# Designing a minibinder against an HPt domain

A tyrosine stood out among the helical residues of this site, offering both an aromatic ring to pack against and a hydroxyl for hydrogen bonding. It belonged to the target, an HPt domain-containing protein from Bacillota.

Target sequence: MVKRKMDIEAALSHLGGSKPLFDTLISGFYNQYSHVDDDIKKLLVTGNQEDARLLAHSIKGLSGNLGATELVEKSKALEVAIESDLNTKASDLKAFSKALNEVLEEIVRLLDEVDDAYEEWT

Starting minibinder, 77 residues: SPPQARYYAALYRRARRALRRASSRPDLAPQRRELRQIVTALARIMQSGGDDSDEETQRLLDRAITVLFALEAALRQ

Co-folded model of the target and the binder:
């Protein structure tokens, strides 16, 4: 069984079923956070641990709104690792980055679905 | 980057579709005009590869999603 990276129905339900708000949410997430794994890494390398934690925390919350359960899990693990200064921070960041990129690819696919009838004629 | 290029292309295609649909809606001419300017700017970014972290590009992308999805919502009415 293929696991979806986003529970679209749950995300829409949280938004009162509003497709325009959902489209705004997913594209806004892409616009602002497509490089956030690198941003978190830079904050950790420069000693800005609390800012890195806050950013991971923000992605955890935003991922919930997107229905992106795996990204929620990896964001939480990364936040805990930063907060508790665990030796797993690097591996947690790698897992976070993988989950993030899967969500970003799903967002691109979802934005393209509006054009499926057009693509058939071109 | 290839992932970013696919994102820009998705927004570009969607915006072009909205412009075509709005051509029969004279009441939406101002929104259509603004989106047309955004489509031109998106095409420029796609061709140049632009700096992804550029503040001007980020403002354009944020404006683009605002204008595009508002126009799409208006077209459904």
């Amino acid at each position: 069984m293929v696991k979806r990276k986003m529970d679209i129905e749950a995300a829409l339900s949280h938004l009162g079923g509003s497709k325009p708000l959902f489209d705004t949410l997913i594209s806004g997430f892409y616009n602002q956070y497509s490089h956030v794994d690198d941003d978190i890494k830079k904050l950790l390398v420069t000693g800005n641990q609390e800012d890195a934690r806050l950013l991971a925390h923000s992605i955890k919350g935003l991922s919930g709104n997107l229905g992106a359960t795996e990204l929620v899990e990896k964001s939480k693990a990364l936040e805990v690792a930063i907060e508790s200064d665990l030796n797993t921070k690097a591996s947690d960041l790698k897992a976070f980055s993988k989950a993030l990129n899967e969500v970003l690819e799903e967002i691109v696919r979802l934005l393209d679905e509006v054009d499926d009838a057009y693509e058939e004629w071109t | 980057s290839p992932p970013q290029a696919r994102y820009y292309a998705a927004l570009y295609r969607r915006a072009r579709r909205a412009l075509r649909r709005a051509s029969s809606r004279p009441d939406l001419a101002p929104q259509r005009r603004e989106l047309r300017q955004i489509v031109t700017a998106l095409a420029r970014i796609m061709q140049s590869g632009g700096d992804d972290s550029d503040e001007e590009t980020q403002r354009l992308l944020d404006r683009a999603i605002t204008v595009l999805f508002a126009l799409e919502a208006a077209l459904r009415q």

All structures and binding effects here were computed, and only experiments could confirm them.

At the start, binder helix 1 lay against that tyrosine, Y30, and the target's V108 and L111, while helix 3 met target residues from D23 to N31. Each candidate was made from, and compared with, the best design so far, called the reference.

## 1. Q4I

Q4I put isoleucine in place of a helix 1 glutamine that grazed the target's Y30, S34 and H35. With this edit, the binder was predicted to bind far less readily, and the reference stood. No reliable pose emerged, but a nonpolar, β-branched side chain may have suited these polar neighbours poorly.

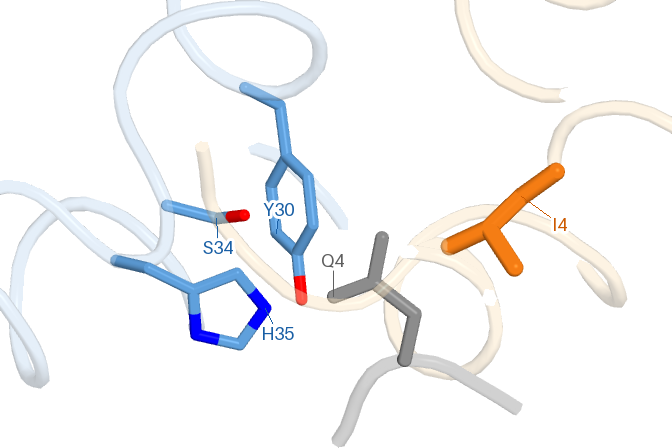
Q4I is laid onto the reference pose beside target Y30, S34 and H35, with the old side chain gray, the new one orange and target residues blue. Here and below, any dashes link polar atoms that lie close in one sampled model; only those that persist from model to model count as bonds in the text.

## 2. E72P

In helix 3, E72P replaced a glutamate lying close to the like-charged target D23. The substitution reduced predicted affinity and was dropped. The candidate could not be placed with confidence. Proline lacks the amide hydrogen that a helix needs, so backbone disruption probably outweighed any relief from repulsion.

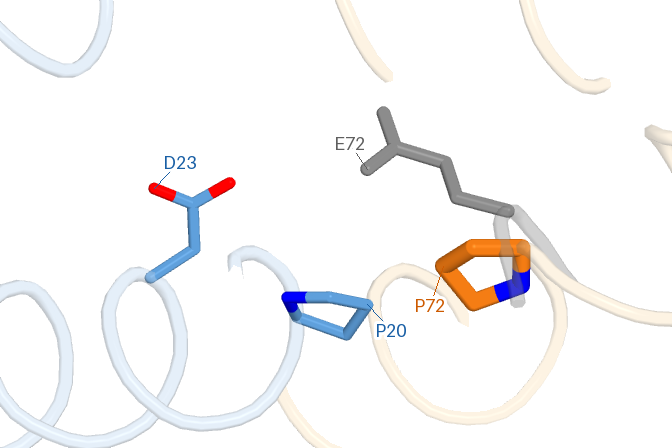
E72P is shown with target P20 and D23.

## 3. R17N

R17N shortened a helix 1 arginine that only brushed the target's V114. The reference was predicted to remain the better binder. N17 made no lasting contact, although binder L61 gained packing against target N31. These contacts did not explain the decline.

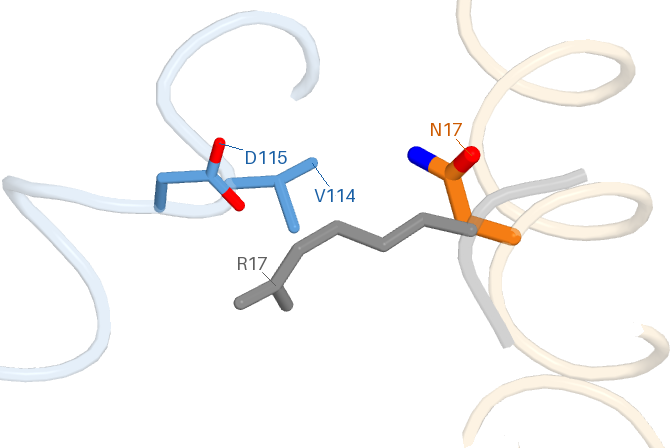
R17N is shown with target V114 and D115.

## 4. A10N

A10N enlarged a helix 1 alanine that rested against the target's D112. With the edit applied, computed binding went down sharply, so alanine stayed. The pose became uncertain. Asparagine is larger, more polar and less inclined to form helices, and it may not have fitted where a methyl group had.

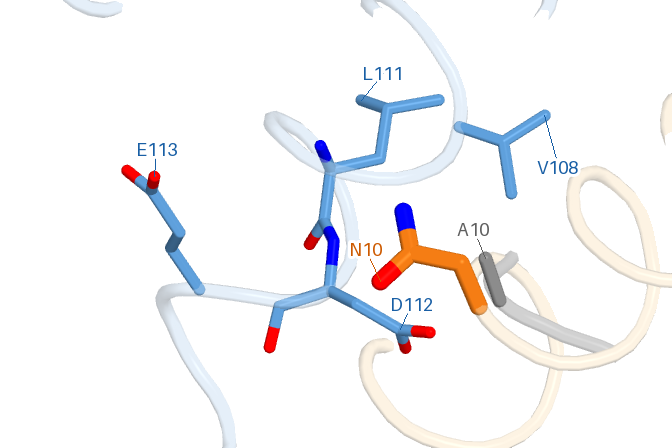
A10N is laid onto the reference pose near target V108, L111, D112 and E113.

## 5. R17W

R17W placed tryptophan at the helix 1 position where arginine skimmed target V114. The modelled binder now bound far less readily, and the edit was discarded. Without a dependable pose the cause stayed open, though a bulky, rigid ring may have been hard to accommodate at this edge.

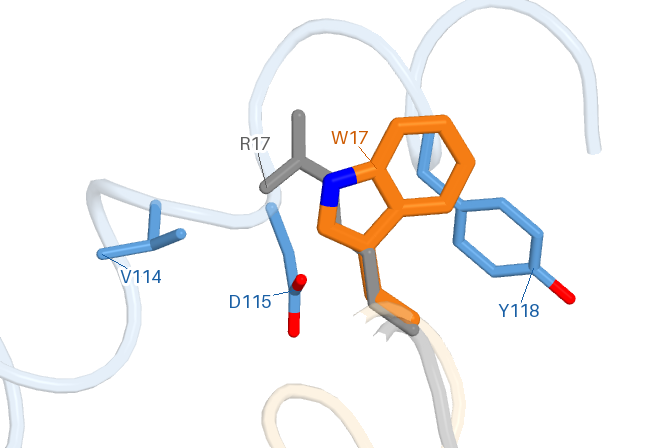
R17W is laid onto the reference pose near target V114, D115 and Y118.

## 6. Y7F

Y7F removed the hydroxyl from a helix 1 tyrosine that packed against target S27, Y30, N31, V108 and L111, and hydrogen-bonded to N31 and the S27 backbone. The substitution enhanced predicted affinity, and this candidate became the reference.

F7 gave up those hydrogen bonds but kept the packing, except against V108. Binder Q4 gained a hydrogen bond to target S34. In helix 3, I65 reached target T24, F69 left target S27, and L61 exchanged its backbone hydrogen bond to target N31 for packing. Burying a hydroxyl means stripping away its water, and its bonds here perhaps had not repaid that cost.

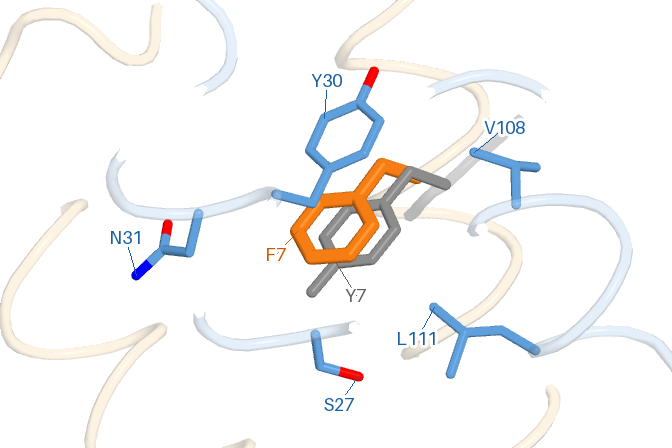
Y7F is shown with target S27, Y30, N31, V108 and L111.

## 7. P3L

Near the start of helix 1, P3L replaced a proline whose backbone hydrogen-bonded to target Y30. The candidate was predicted to outperform the reference and took its place, carrying Y7F+P3L forward.

L3 nestled against target Y30, L104, E105 and V108. Binder Q4 now supplied the backbone bond to Y30 and released S34. Binder F7 traded target N31 for V108, and binder A10 met target L111. Leucine probably helped by covering a largely hydrophobic patch beyond proline's reach.

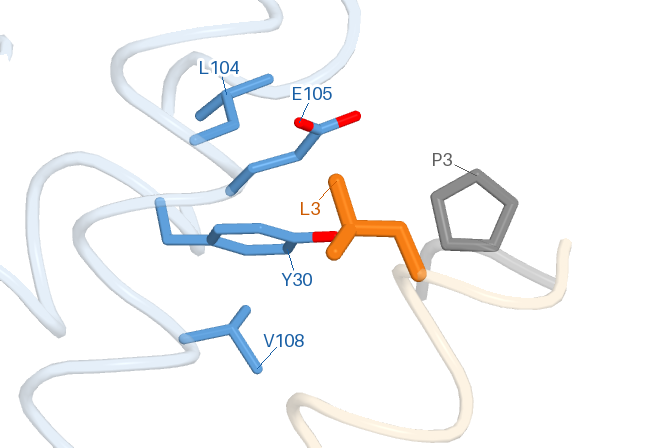
P3L is shown with target Y30, L104, E105 and V108.

## 8. R76E

R76E reversed the charge of an arginine at the end of helix 3 that had no persistent target contact. Predicted binding stayed about flat, and the reference was kept. E76 found no partner either, suggesting that this position lay outside the working interface.

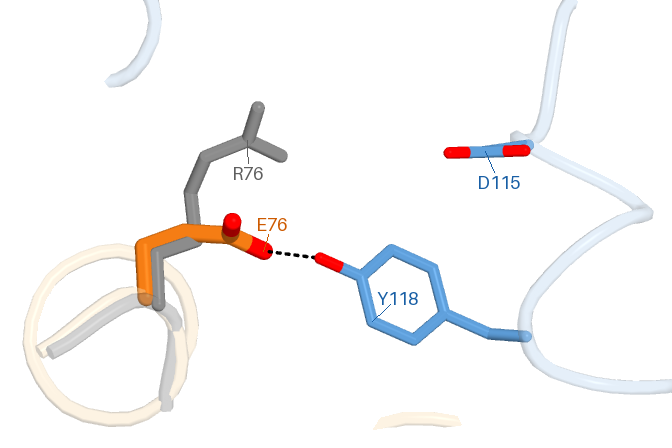
R76E is shown with target D115 and Y118.

## 9. Q4D

Q4D introduced aspartate where the helix 1 glutamine bonded through its backbone to target Y30. So edited, the binder was expected to bind far less readily, and glutamine was retained. No trustworthy pose was found. A negative charge held close to the backbone may have been costly to desolvate against the target.

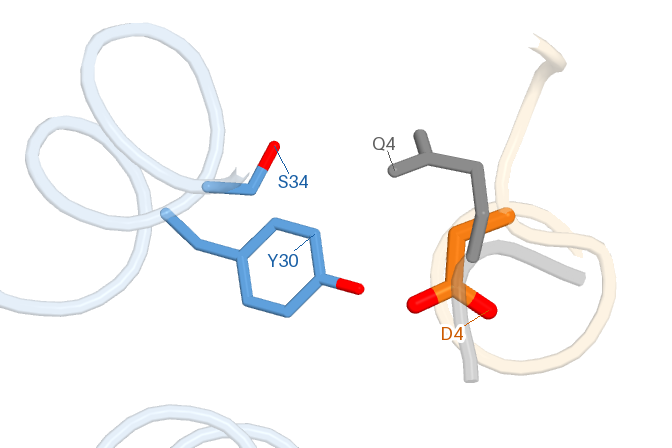
Q4D is laid onto the reference pose beside target Y30 and S34.

## 10. F69A

F69A removed a helix 3 ring that lay against target D23 and T24. The substitution greatly reduced computed affinity and was not kept. A69 made only glancing contact with target P20 and T24. The ring had probably provided packing that a methyl group could not, since even polar residues offer surface to lean on.

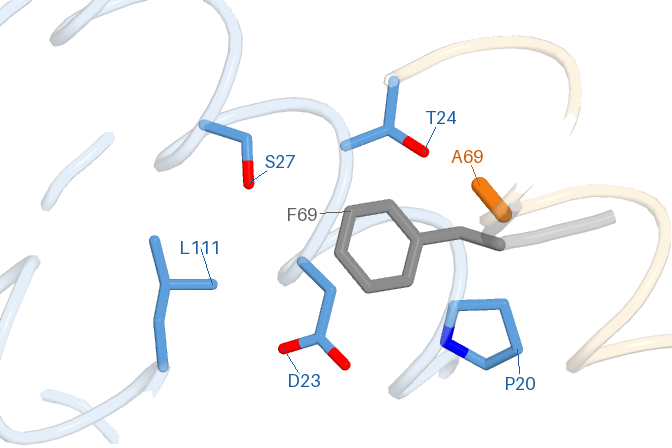
F69A is shown with target P20, D23, T24, S27 and L111.

## 11. L11S

L11S changed a helix 1 leucine that only lightly touched target S27 and L111. In the prediction, the reference remained by far the better binder.

S11 still grazed L111, but binder A10 lost its packing there. Binder L3 gained a backbone hydrogen bond to target Y30, and binder Q58 bonded to target N31 through its side chain in place of its backbone. Such modest shifts hardly explained the loss; leucine may have supported the binder's own fold.

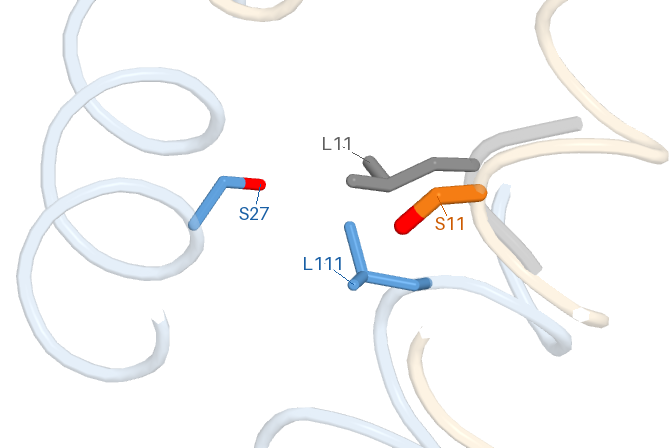
L11S is shown with target S27 and L111.

## 12. I65R

I65R replaced a helix 3 isoleucine seated against target T24 and S27. Once the edit was applied, modelled binding went down, so isoleucine stayed.

R65 packed against S27 and hydrogen-bonded to it but lost T24, while binder L61 lost its packing on target N31. Elsewhere, binder R6 gained a salt bridge to target E105, and binder A10 met target D112. The new contacts apparently could not make up for the lost nonpolar packing along helix 3.

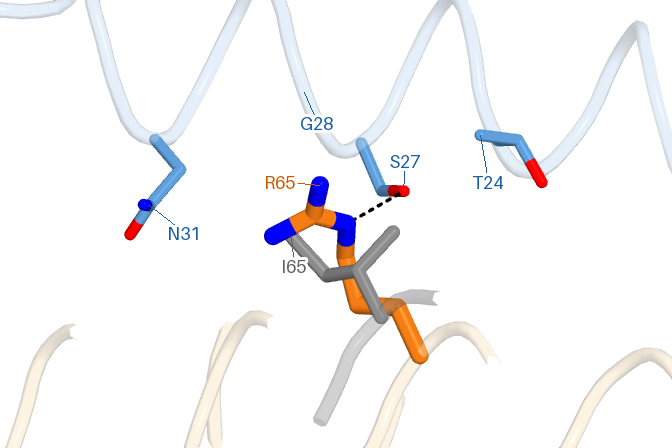
I65R is shown with target T24, S27, G28 and N31.

## 13. R76G

R76G removed the side chain of the helix 3 arginine that had no stable partner on the target. The binder was predicted to bind much as before, and the edit was not adopted. G76 also stayed unengaged, although binder R13 gained a salt bridge to target D115. So near the chain's end, glycine's flexibility probably cost little.

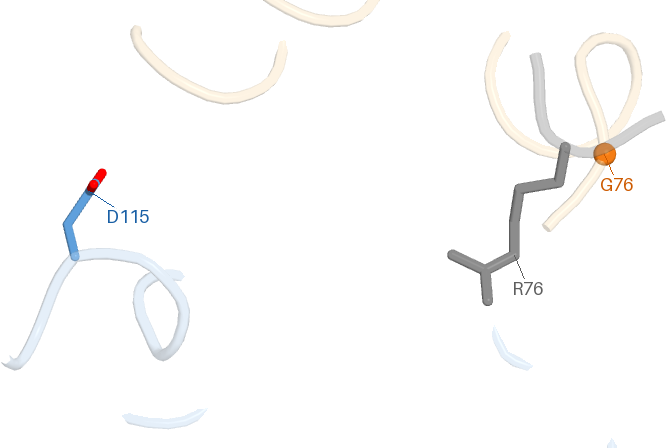
R76G is shown with target D115.

## 14. R17N

R17N was tried on the current reference, where the helix 1 arginine brushed target D115 and Y118. The substitution was roughly neutral for predicted affinity, leaving the reference unchanged. N17 faintly touched target D116 and E119. The same edit had hurt the starting design, so its effect seemed to depend on the surrounding sequence, for reasons these marginal contacts left unclear.

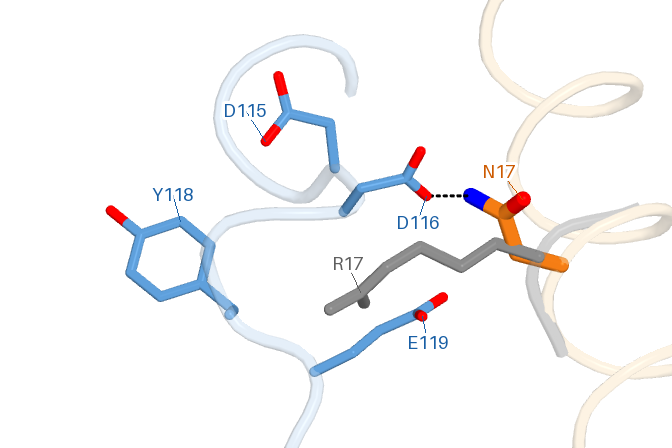
R17N is shown with target D115, D116, Y118 and E119.

## 15. L3V

L3V shortened the helix 1 leucine that contacted target Y30, L104, E105 and V108. The reference was computed to be much the better binder and was retained. V3 packed only against Y30, to which its backbone also hydrogen-bonded. Like proline, valine apparently lacked the reach to cover the patch, so hydrophobicity alone seemed insufficient.

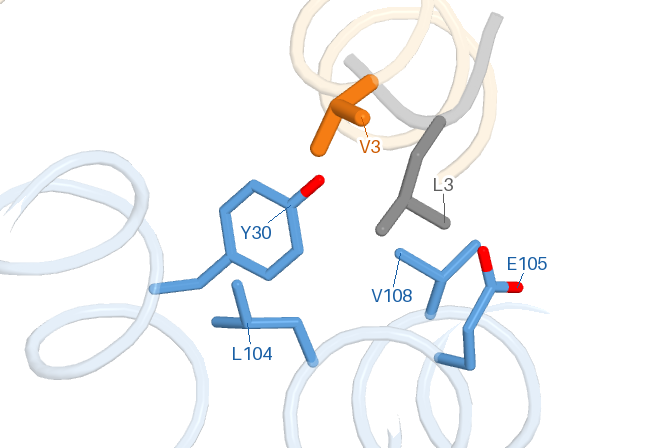
L3V is shown with target Y30, L104, E105 and V108.

## 16. Q4S

Q4S substituted serine for the helix 1 glutamine whose backbone bonded to target Y30. With serine in place, expected binding stayed about level, and the reference stood. S4 kept the backbone bond and added a side-chain hydrogen bond to Y30. Taken with isoleucine and aspartate, this suggested that the position preferred an uncharged polar side chain, whether long or short.

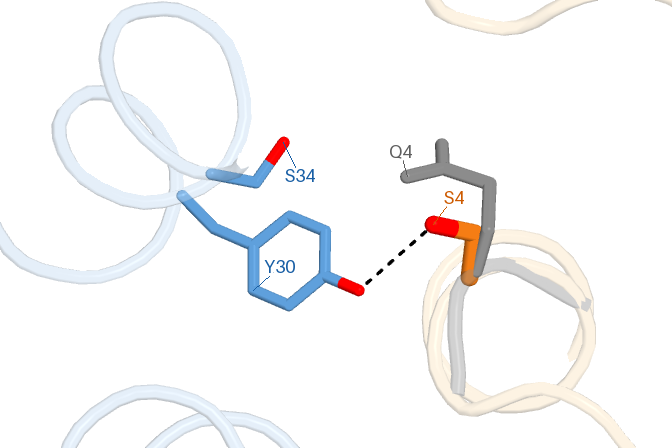
Q4S is shown with target Y30 and S34.

## The final design and what the target wanted

The best design overall was P3L+Y7F, predicted to bind far better than the start, with a confidently modelled interface.

Final sequence: SPLQARFYAALYRRARRALRRASSRPDLAPQRRELRQIVTALARIMQSGGDDSDEETQRLLDRAITVLFALEAALRQ

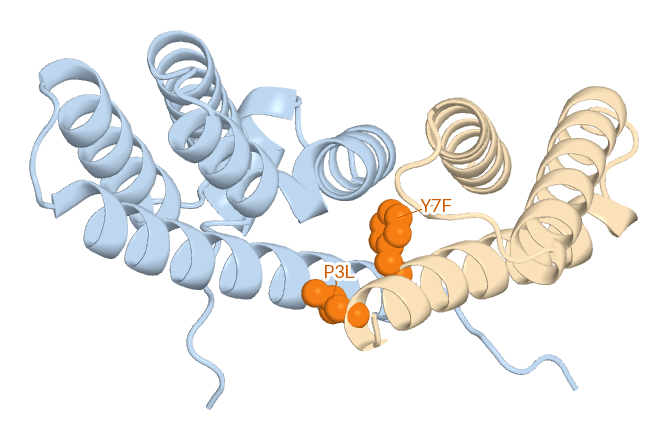
The final complex is shown with the target pale blue, the binder pale orange and the side chains changed by P3L+Y7F as orange spheres.

On binder helix 1, the predictions favored nonpolar packing against the target's Y30, L104, V108 and L111. That meant leucine's reach at position 3, phenylalanine over tyrosine at 7, and a small alanine at 10. They also favored a neutral polar residue at 4 and leucine at 11, despite its slight contact. On helix 3, they favored keeping I65 and F69 against the target's D23, T24 and S27.

Polar contacts surrounded this packing: binder R13 and R14 formed salt bridges with target D112 and D23, respectively, and binder Q58 and D62 hydrogen-bonded to target N31, although no edit tested those positions. Binder position 76 tolerated both glutamate and glycine, while arginine was the safest residue tried at 17.

The predictions argued against shrinking binder positions 3, 11 or 69, and against isoleucine or aspartate at 4, asparagine at 10, tryptophan at 17, arginine at 65 and proline at 72. Overall, they favored well-fitted nonpolar side chains over extra hydrogen bonds.